The target, a VVA0879 family protein from Desulfovibrio: MEIRQITWAELEARLEAQGVPYEHYAFKCAHCGHVQSPVSLAKHMSPDAALQAVYSACEGCFTKLSFRKNKEVGCSCRLTGNAFPHKLEVLKDGAQIPIFEPASAAEAQELMQKNMAFVRRCRVCGCDNFHACPGGCYWIEKDLCSACEGKG

The starting design, a 74-residue minibinder: QTLLAYLKANKKKIKANPDSAIEIVKEYGKRNGKSNSELIKILKSIRFLFLLSSFMKKVIKELIKYFEEEAKKQ

Here is the predicted structure of the unmutated complex.
Amino acid sequence: MEIRQITWAELEARLEAQGVPYEHYAFKCAHCGHVQSPVSLAKHMSPDAALQAVYSACEGCFTKLSFRKNKEVGCSCRLTGNAFPHKLEVLKDGAQIPIFEPASAAEAQELMQKNMAFVRRCRVCGCDNFHACPGGCYWIEKDLCSACEGKG
Amino acid sequence: QTLLAYLKANKKKIKANPDSAIEIVKEYGKRNGKSNSELIKILKSIRFLFLLSSFMKKVIKELIKYFEEEAKKQ
Repeated sequence: MEIRQITWAELEARLEAQGVPYEHYAFKCAHCGHVQSPVSLAKHMSPDAALQAVYSACEGCFTKLSFRKNKEVGCSCRLTGNAFPHKLEVLKDGAQIPIFEPASAAEAQELMQKNMAFVRRCRVCGCDNFHACPGGCYWIEKDLCSACEGKG
Repeated sequence: QTLLAYLKANKKKIKANPDSAIEIVKEYGKRNGKSNSELIKILKSIRFLFLLSSFMKKVIKELIKYFEEEAKKQ
């Protein structure tokens, strides 16, 4: 069994080649083949936590469905727990960090289309948890940001 | 909004005065109920996955150093 290594720059290039915004960057679970993104994980956790988990913990870890282990729902795979062998590492600051394989551009774009409805957006300006208004903003209603107070 | 989105929304201010990044992250933590340890975890994940410019990589690196030192005091 051979573990492949890539540089940080190579990882960035592969993710950029997916042709989706960074919140939709897609990774494929090394164990079950589930394709996931920060937006898909954000259904189960805070958006910041989703960015932290997407490359090393399968979505099934955060649902009650991991026992089914299939591509549609995910599994209990976590690369940091050493319970499942990884096939890819990224080199960063002298460390070898296990990650899930970046998905293909087609897979990322398909996942993005499926997940568009789960992105919480301001009804006035269209900002979301991954793209704030200039200067920053925060939610004052479920679908209204602080930059748009009184406008909608 | 995520910390990454918040930092991107303030990129001009940070470029003009890099030390302003500290106050920006402190304000984010206060508004979102994040402890210093939670902020460090978020910053490290941003540095890993979504750093596209050398300037922002350096800013994130200095932010991590700052909050790690603050955590040692408390």

The binder's N-terminus and first helix lie along a target loop running from Asp128 to Tyr138. Its third helix and the following loop meet a largely hydrophobic target surface that includes Tyr22, Leu51, Tyr55 and Ile97. Every structure and every effect on binding described here comes from computation, with no experiment behind it. Substitutions are always in the binder, and each mutant is compared with the current lead, initially the starting design.

Does Tyr6→Arg, replacing a first-helix ring that rests against target Gly136, weaken or strengthen binding? Neither: predicted binding is steady, and tyrosine stays. Arginine hydrogen-bonds to the backbone of target Cys137, but binder Gln1 and Ala9 give up contacts with the same loop, perhaps cancelling the gain.

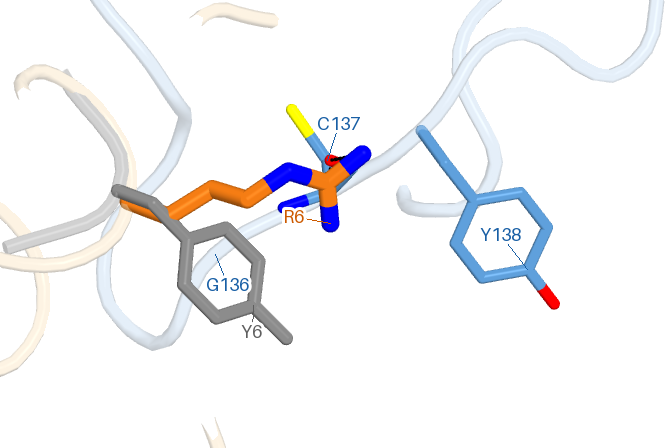
Tyr6→Arg beside target Gly136, Cys137 and Tyr138, with the old side chain gray, the new one orange and target residues blue. These views use one predicted model apiece and draw its polar contacts as dashes; the text follows the consensus of the predictions, so the two can differ.

Binder Ala5 tucks against target Phe130. Is the Ala5→His mutant a better binder than the current lead? No, it is predicted to be poorer, and is set aside. It cannot be placed reliably, so we can only suspect that a ring crowds a space suited to a methyl group.

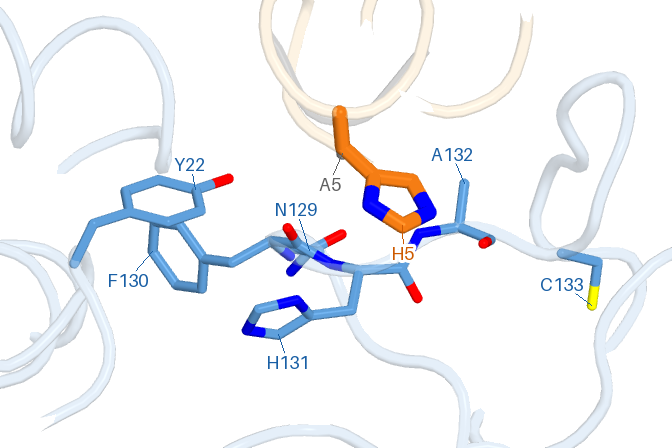
Ala5→His laid onto the earlier design's pose, near target Phe130, His131 and Ala132.

Consider Lys41→Asn/Phe48→Leu/Leu51→Gly. In the binder's third helix, Lys41 grazes target Gln52 and Phe48 sits against target Tyr55 and Ile97, while in the loop beyond, Leu51 brushes target Trp8 and Glu12. Does binding drop? No, it holds steady in the prediction, and the lead is unchanged. Leu48 keeps the old partners, adds target Trp8 and hydrogen-bonds through its backbone to Tyr55, so leucine seems an adequate replacement in this company.

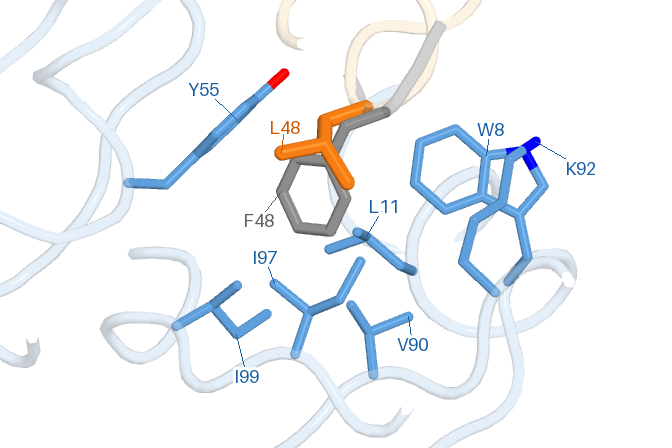
Phe48→Leu among target Trp8, Tyr55 and Ile97.

Could Tyr28→His weaken the interaction, given that this second-helix tyrosine hydrogen-bonds to target Asp48? Unlikely: it is predicted to strengthen it, and the mutant becomes the current lead. His28 makes no consistent contact here, but binder Lys34 forms a salt bridge with Asp48, and binder Gln1 hydrogen-bonds to the backbone of target Tyr138. The benefit may be indirect, with the smaller ring leaving the carboxylate open to a charged partner.

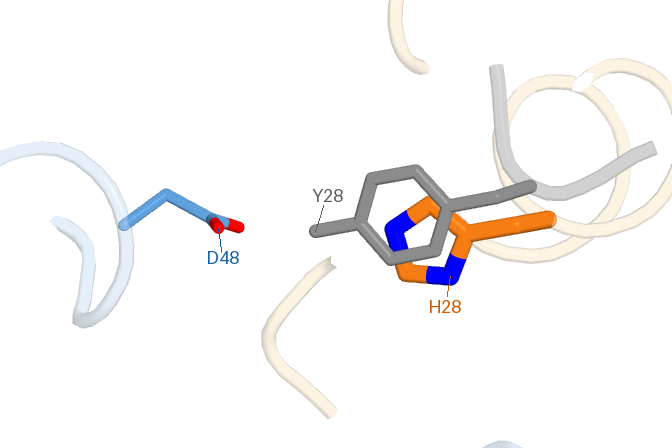
Tyr28→His near target Asp48.

Binder Thr2 nestles among target Pro47, Asp48, Leu51 and Phe130 and hydrogen-bonds to Asn129, while binder Ala9 bonds backbone to backbone with target Gly135. What is the verdict on Thr2→Ser/Ala9→Gly? Unfavourable, with much weaker predicted binding, so neither is kept. No dependable pose emerges. Each substitution removes a methyl group, which could cost packing, and glycine may also loosen the helix.

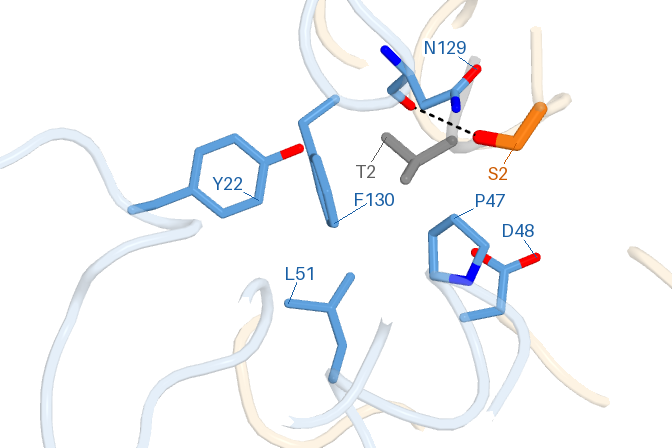
Thr2→Ser beside target Pro47, Asp48 and Asn129.

Now take Thr2→Ser/Arg47→Leu/Phe48→Leu. Besides that threonine, it replaces an arginine that pairs with target Asp93 and bonds through its backbone to Lys92, and a phenylalanine lying among target Trp8, Tyr55, Val90 and Ile97. Does it weaken or strengthen binding? It greatly weakens predicted binding, and the lead stands. With the pose uncertain, we cannot divide the blame among the substitutions.

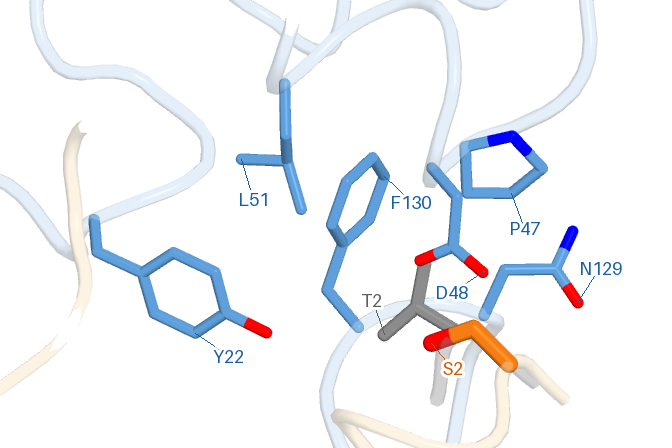
The Thr2→Ser part of this mutant, near target Leu51, Asn129 and Phe130.

Does Thr2→Ser alone, between target Pro47 and Phe130, make a better binder than the current lead? No, the prediction is poorer, though less severely than for either combination, and threonine stays. Again the pose is unresolved. Serine retains the hydroxyl, which suggests that threonine's methyl group matters in this particular design.

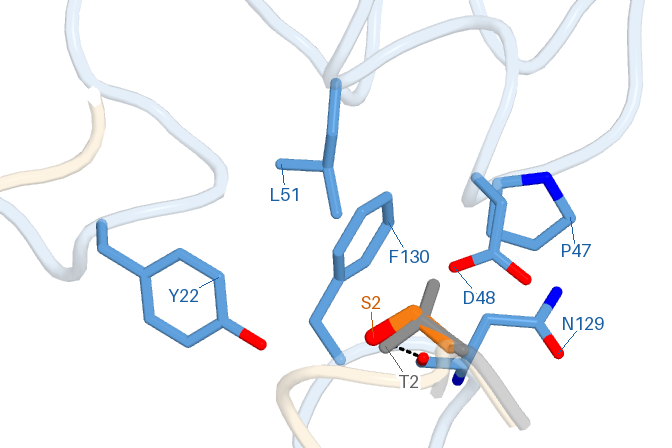
Thr2→Ser alone, among target Pro47, Asp48, Leu51 and Phe130.

Judge Ala9→Pro/Phe48→Arg/Phe50→Tyr. Ala9 holds the backbone of target Gly135, Phe48 occupies the patch around target Tyr55, and Phe50 leans on target Tyr22 and Leu51. Does binding drop? Yes, it is predicted to drop steeply, and the mutant is discarded. There is no trustworthy pose, but chemistry offers suspects: proline disrupts helices, and arginine brings charge to a hydrophobic patch.

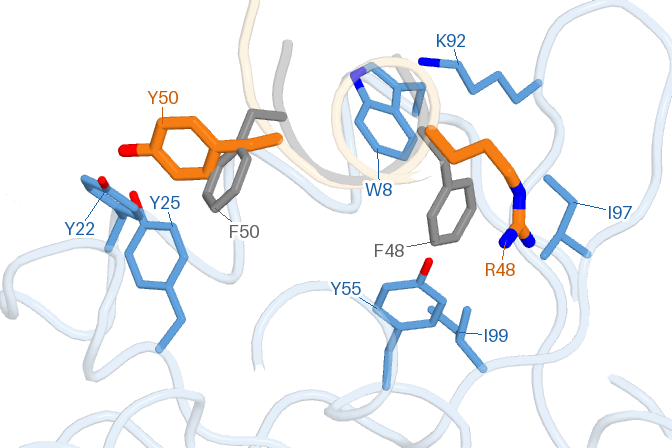
Phe48→Arg/Phe50→Tyr laid onto the earlier design's pose, near target Trp8, Tyr22 and Tyr55.

Could Phe48→Leu/Leu49→Ile/Phe50→Gly weaken the interaction? It removes both those aromatic rings and reshapes Leu49, which touches target Leu51 and Tyr55. That is unlikely: predicted binding is far stronger, and this becomes the current lead. Leu48 hydrogen-bonds through its backbone to target Trp8 and meets Leu11, Tyr55, Lys92 and Ile97. Ile49 lies against target Leu15 and Tyr55, Gly50 has no lasting contact, and binder Ser45 gains a hydrogen bond to Tyr55. Less bulk may let the helix settle more snugly, but the credit belongs to the whole set.

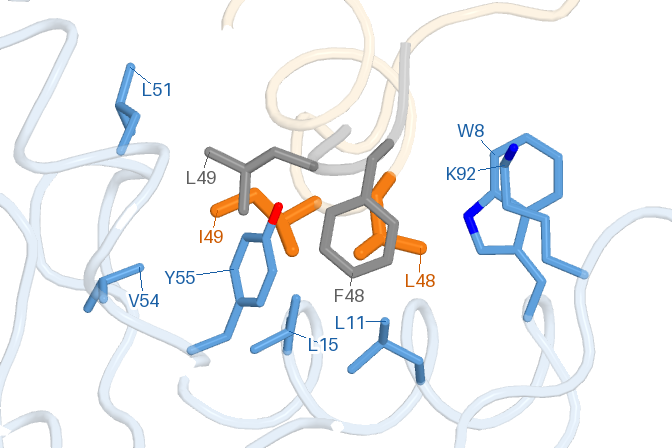
Phe48→Leu/Leu49→Ile against target Trp8, Leu11, Leu15 and Tyr55.

What is the verdict on Ile49→Phe, enlarging the side chain between target Leu15 and Tyr55? Unfavourable: computed binding is far weaker, so isoleucine stays. The ring reaches target Tyr25, Pro38, Leu51 and Val54 instead, while binder Ser45 and Leu48 lose their hydrogen bonds to the target. Accommodating it probably shifts the helix.

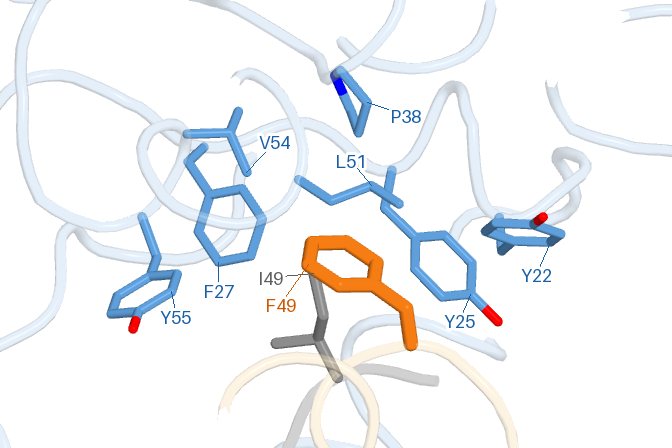
Ile49→Phe among target Tyr25, Pro38, Leu51 and Val54.

Binder Ala5 now touches target Phe130 and His131, Arg31 rests on target Tyr138, and binder Leu51 lies against target Glu12, Leu15, Glu16 and Tyr25. Does Ala5→Val/Arg31→Met/Leu51→Val weaken or strengthen binding? It weakens modelled binding sharply and is not kept. The pose is undetermined. Crowding at position 5 would fit the histidine result, though either other substitution could contribute.

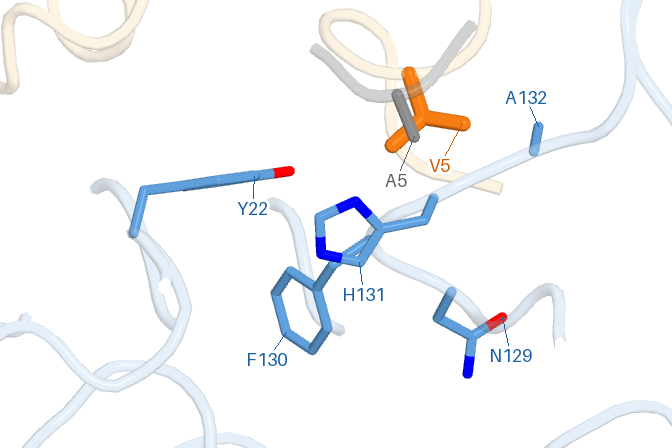
Ala5→Val beside target Phe130 and His131.

Is Lys41→Met/Leu48→Val/Ile49→Leu a better binder than the current lead, where Lys41 skims target Gln52 and the other two residues sit on target Tyr55? No, it is predicted to be far poorer, and the lead stands. Val48 keeps the backbone bond to target Trp8 but misses Leu11 and Lys92, and Leu49 trades target Leu15 for Phe27 and Leu51. Both positions remain hydrophobic, so shape may be what counts.

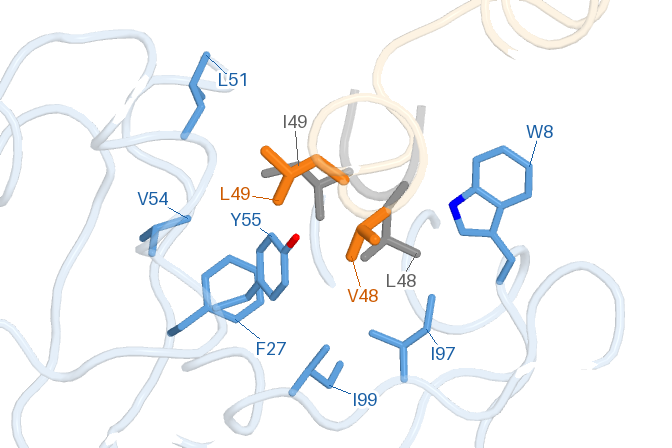
Leu48→Val/Ile49→Leu near target Trp8, Phe27, Tyr55 and Ile97.

Consider Ser45→Ala/Arg47→Leu. Ser45 touches target Gln52 and hydrogen-bonds to Tyr55; Arg47 lies on target Trp8 and forms a salt bridge with Asp93, close to the positive Lys92. Does binding drop? No, predicted binding climbs, and this becomes the current lead. Ala45 still meets target Gln52 and Tyr55, Leu47 rests against target Trp8 and Lys92, and binder Tyr6, Lys34 and Lys61 gain contacts. Relief of charge repulsion, along with alanine's preference for helices, may outweigh the lost polar bonds.

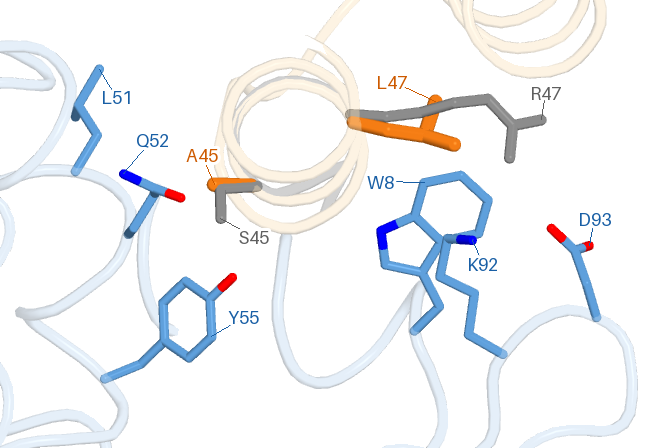
Ser45→Ala/Arg47→Leu with target Trp8, Tyr55, Lys92 and Asp93.

Could Ile49→Arg, at the contact with target Leu15 and Tyr55, weaken the interaction? Yes, it is expected to weaken it greatly, so isoleucine remains. Arginine lies against target Trp8 instead, and even the distant binder residues Gln1, Thr2 and Leu4 lose contacts. A long, charged side chain probably cannot use this hydrophobic site, and the whole binder appears to shift.

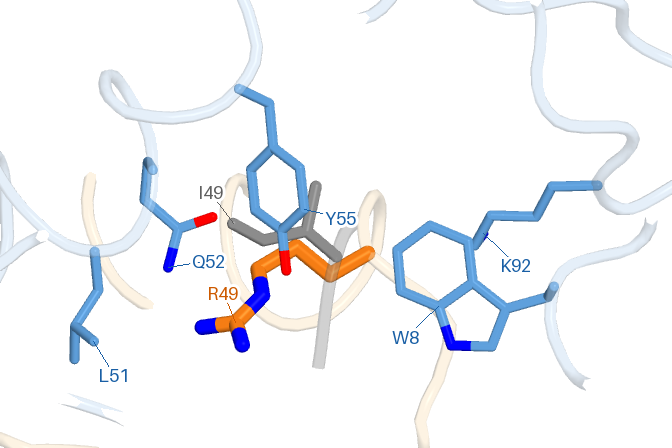
Ile49→Arg, with the old binder laid onto the new pose, near target Trp8 and Tyr55.

What about Ala9→Gly/Lys13→Arg/Leu51→Gly? Ala9 contacts target Pro134 and Gly135, Lys13 has no regular partner, and binder Leu51 covers target Glu12, Leu15, Glu16 and Tyr25. The verdict is unfavourable, with weaker predicted binding, and none is kept. Gly9 retains only the backbone bond, Arg13 finds no partner either, and Gly51 merely grazes target Tyr25. Lost packing at the glycines is a plausible cause.

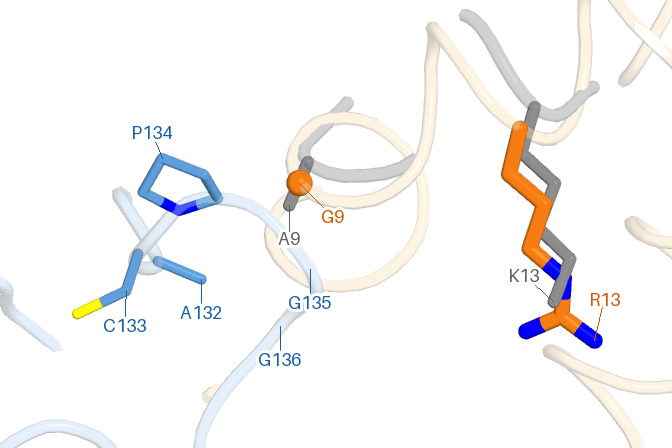
Ala9→Gly/Lys13→Arg alongside target Pro134 and Gly135.

Does Asn17→Asp, at a binder loop position with no persistent target contact, weaken or strengthen binding? Neither: computed binding is steady, and asparagine stays. Aspartate also remains clear of the target, which probably explains the result, although binder Tyr6 loses its hydrogen bond to target Cys137.

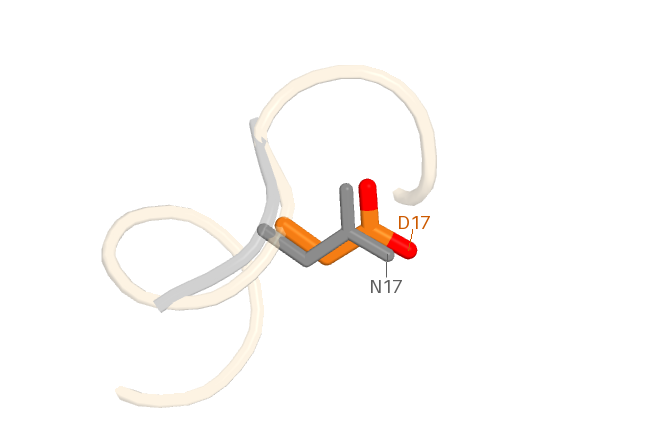
Asn17→Asp, with no target residue close enough to draw.

Binder Leu48 fits against target Leu11, Tyr55 and Ile97, with its backbone bonded to Trp8. Is Leu48→Ser a better binder than the current lead? No, it is predicted to be far poorer, and leucine stays. No reliable pose is found, but a small polar side chain would presumably leave this hydrophobic patch unfilled.

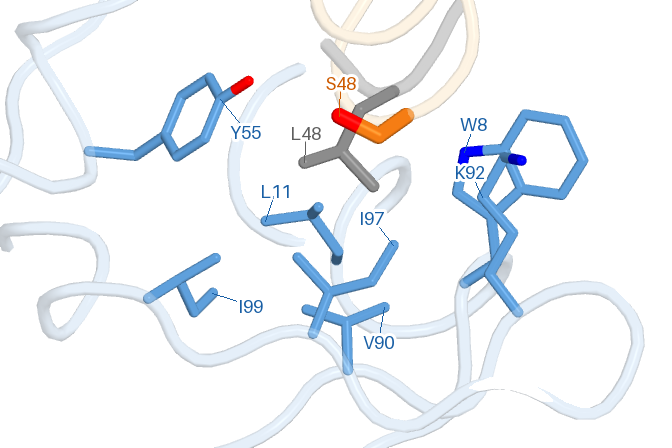
Leu48→Ser laid onto the earlier design's pose, among target Trp8, Leu11, Tyr55 and Ile97.

Judge Thr2→Ser/Leu4→Ala/Lys41→Asn. Thr2, still in its niche, now also hydrogen-bonds to target Tyr22; Leu4 leans on that same tyrosine, and Lys41 on target Gln52. Does binding drop? No, predicted binding holds steady, and the lead is unchanged. Ser2 keeps target Pro47 and Asn129, Ala4 still reaches Tyr22, and Asn41 only brushes Gln52. New packing by binder Gln1, Lys8 and Ala9 may offset the losses.

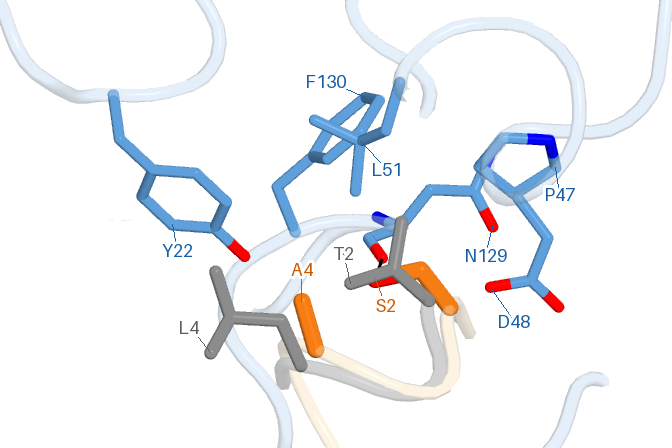
Thr2→Ser/Leu4→Ala near target Tyr22, Pro47 and Asn129.

Could Thr2→Ser alone weaken the current lead, whose threonine touches target Tyr22, Pro47, Asp48, Leu51, Asn129 and Phe130? Unlikely: predicted binding stays similar, and threonine is retained. Serine holds only Pro47 and Asn129, so its contacts do not explain the tolerance. The same substitution hurt earlier; perhaps the remodelled third helix now makes the binder less dependent on its N-terminus.

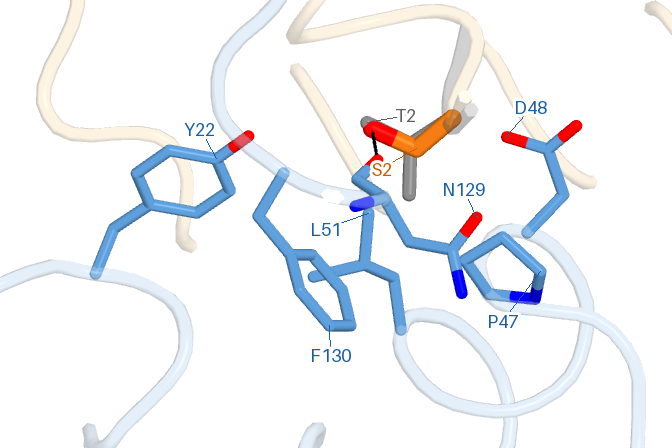
Thr2→Ser with target Tyr22, Pro47, Asn129 and Phe130.

The best design overall, predicted to bind far better than the start and with a confidently modelled interface, carries Tyr28→His/Ser45→Ala/Arg47→Leu/Phe48→Leu/Leu49→Ile/Phe50→Gly.

Its sequence: QTLLAYLKANKKKIKANPDSAIEIVKEHGKRNGKSNSELIKILKAILLIGLLSSFMKKVIKELIKYFEEEAKKQ

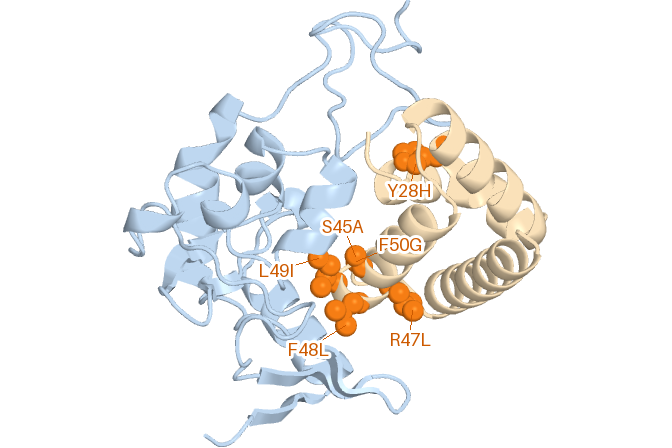
The final complex, with the target pale blue, the binder pale orange and side chains that differ from the start as orange spheres.

So what does this target want? The predictions favour medium-sized aliphatic side chains at the end of the binder's third helix: Leu47 against target Trp8 and Lys92, Leu48 against target Leu11, Tyr55 and Ile97, and Ile49 against target Leu15 and Tyr55. Small residues at binder positions 45 and 50 accompany them, though neither is tested alone, and binder Leu51 extends the packing. Histidine is preferred to tyrosine at position 28, and in the final model it hydrogen-bonds to target Asp48.

At the other end, binder Gln1, Thr2, Tyr6, Ala9 and Asn10 hold the target's loop largely through hydrogen bonds to its backbone. There the predictions favour a small alanine at position 5 and threonine as the safer choice at 2. They argue against serine at 48 and against an aromatic or positively charged residue at 49. Less certainly, since the evidence comes from combined substitutions, they disfavour valine or arginine at 48, glycine or proline at 9, and trimming binder Leu51 once it is well packed.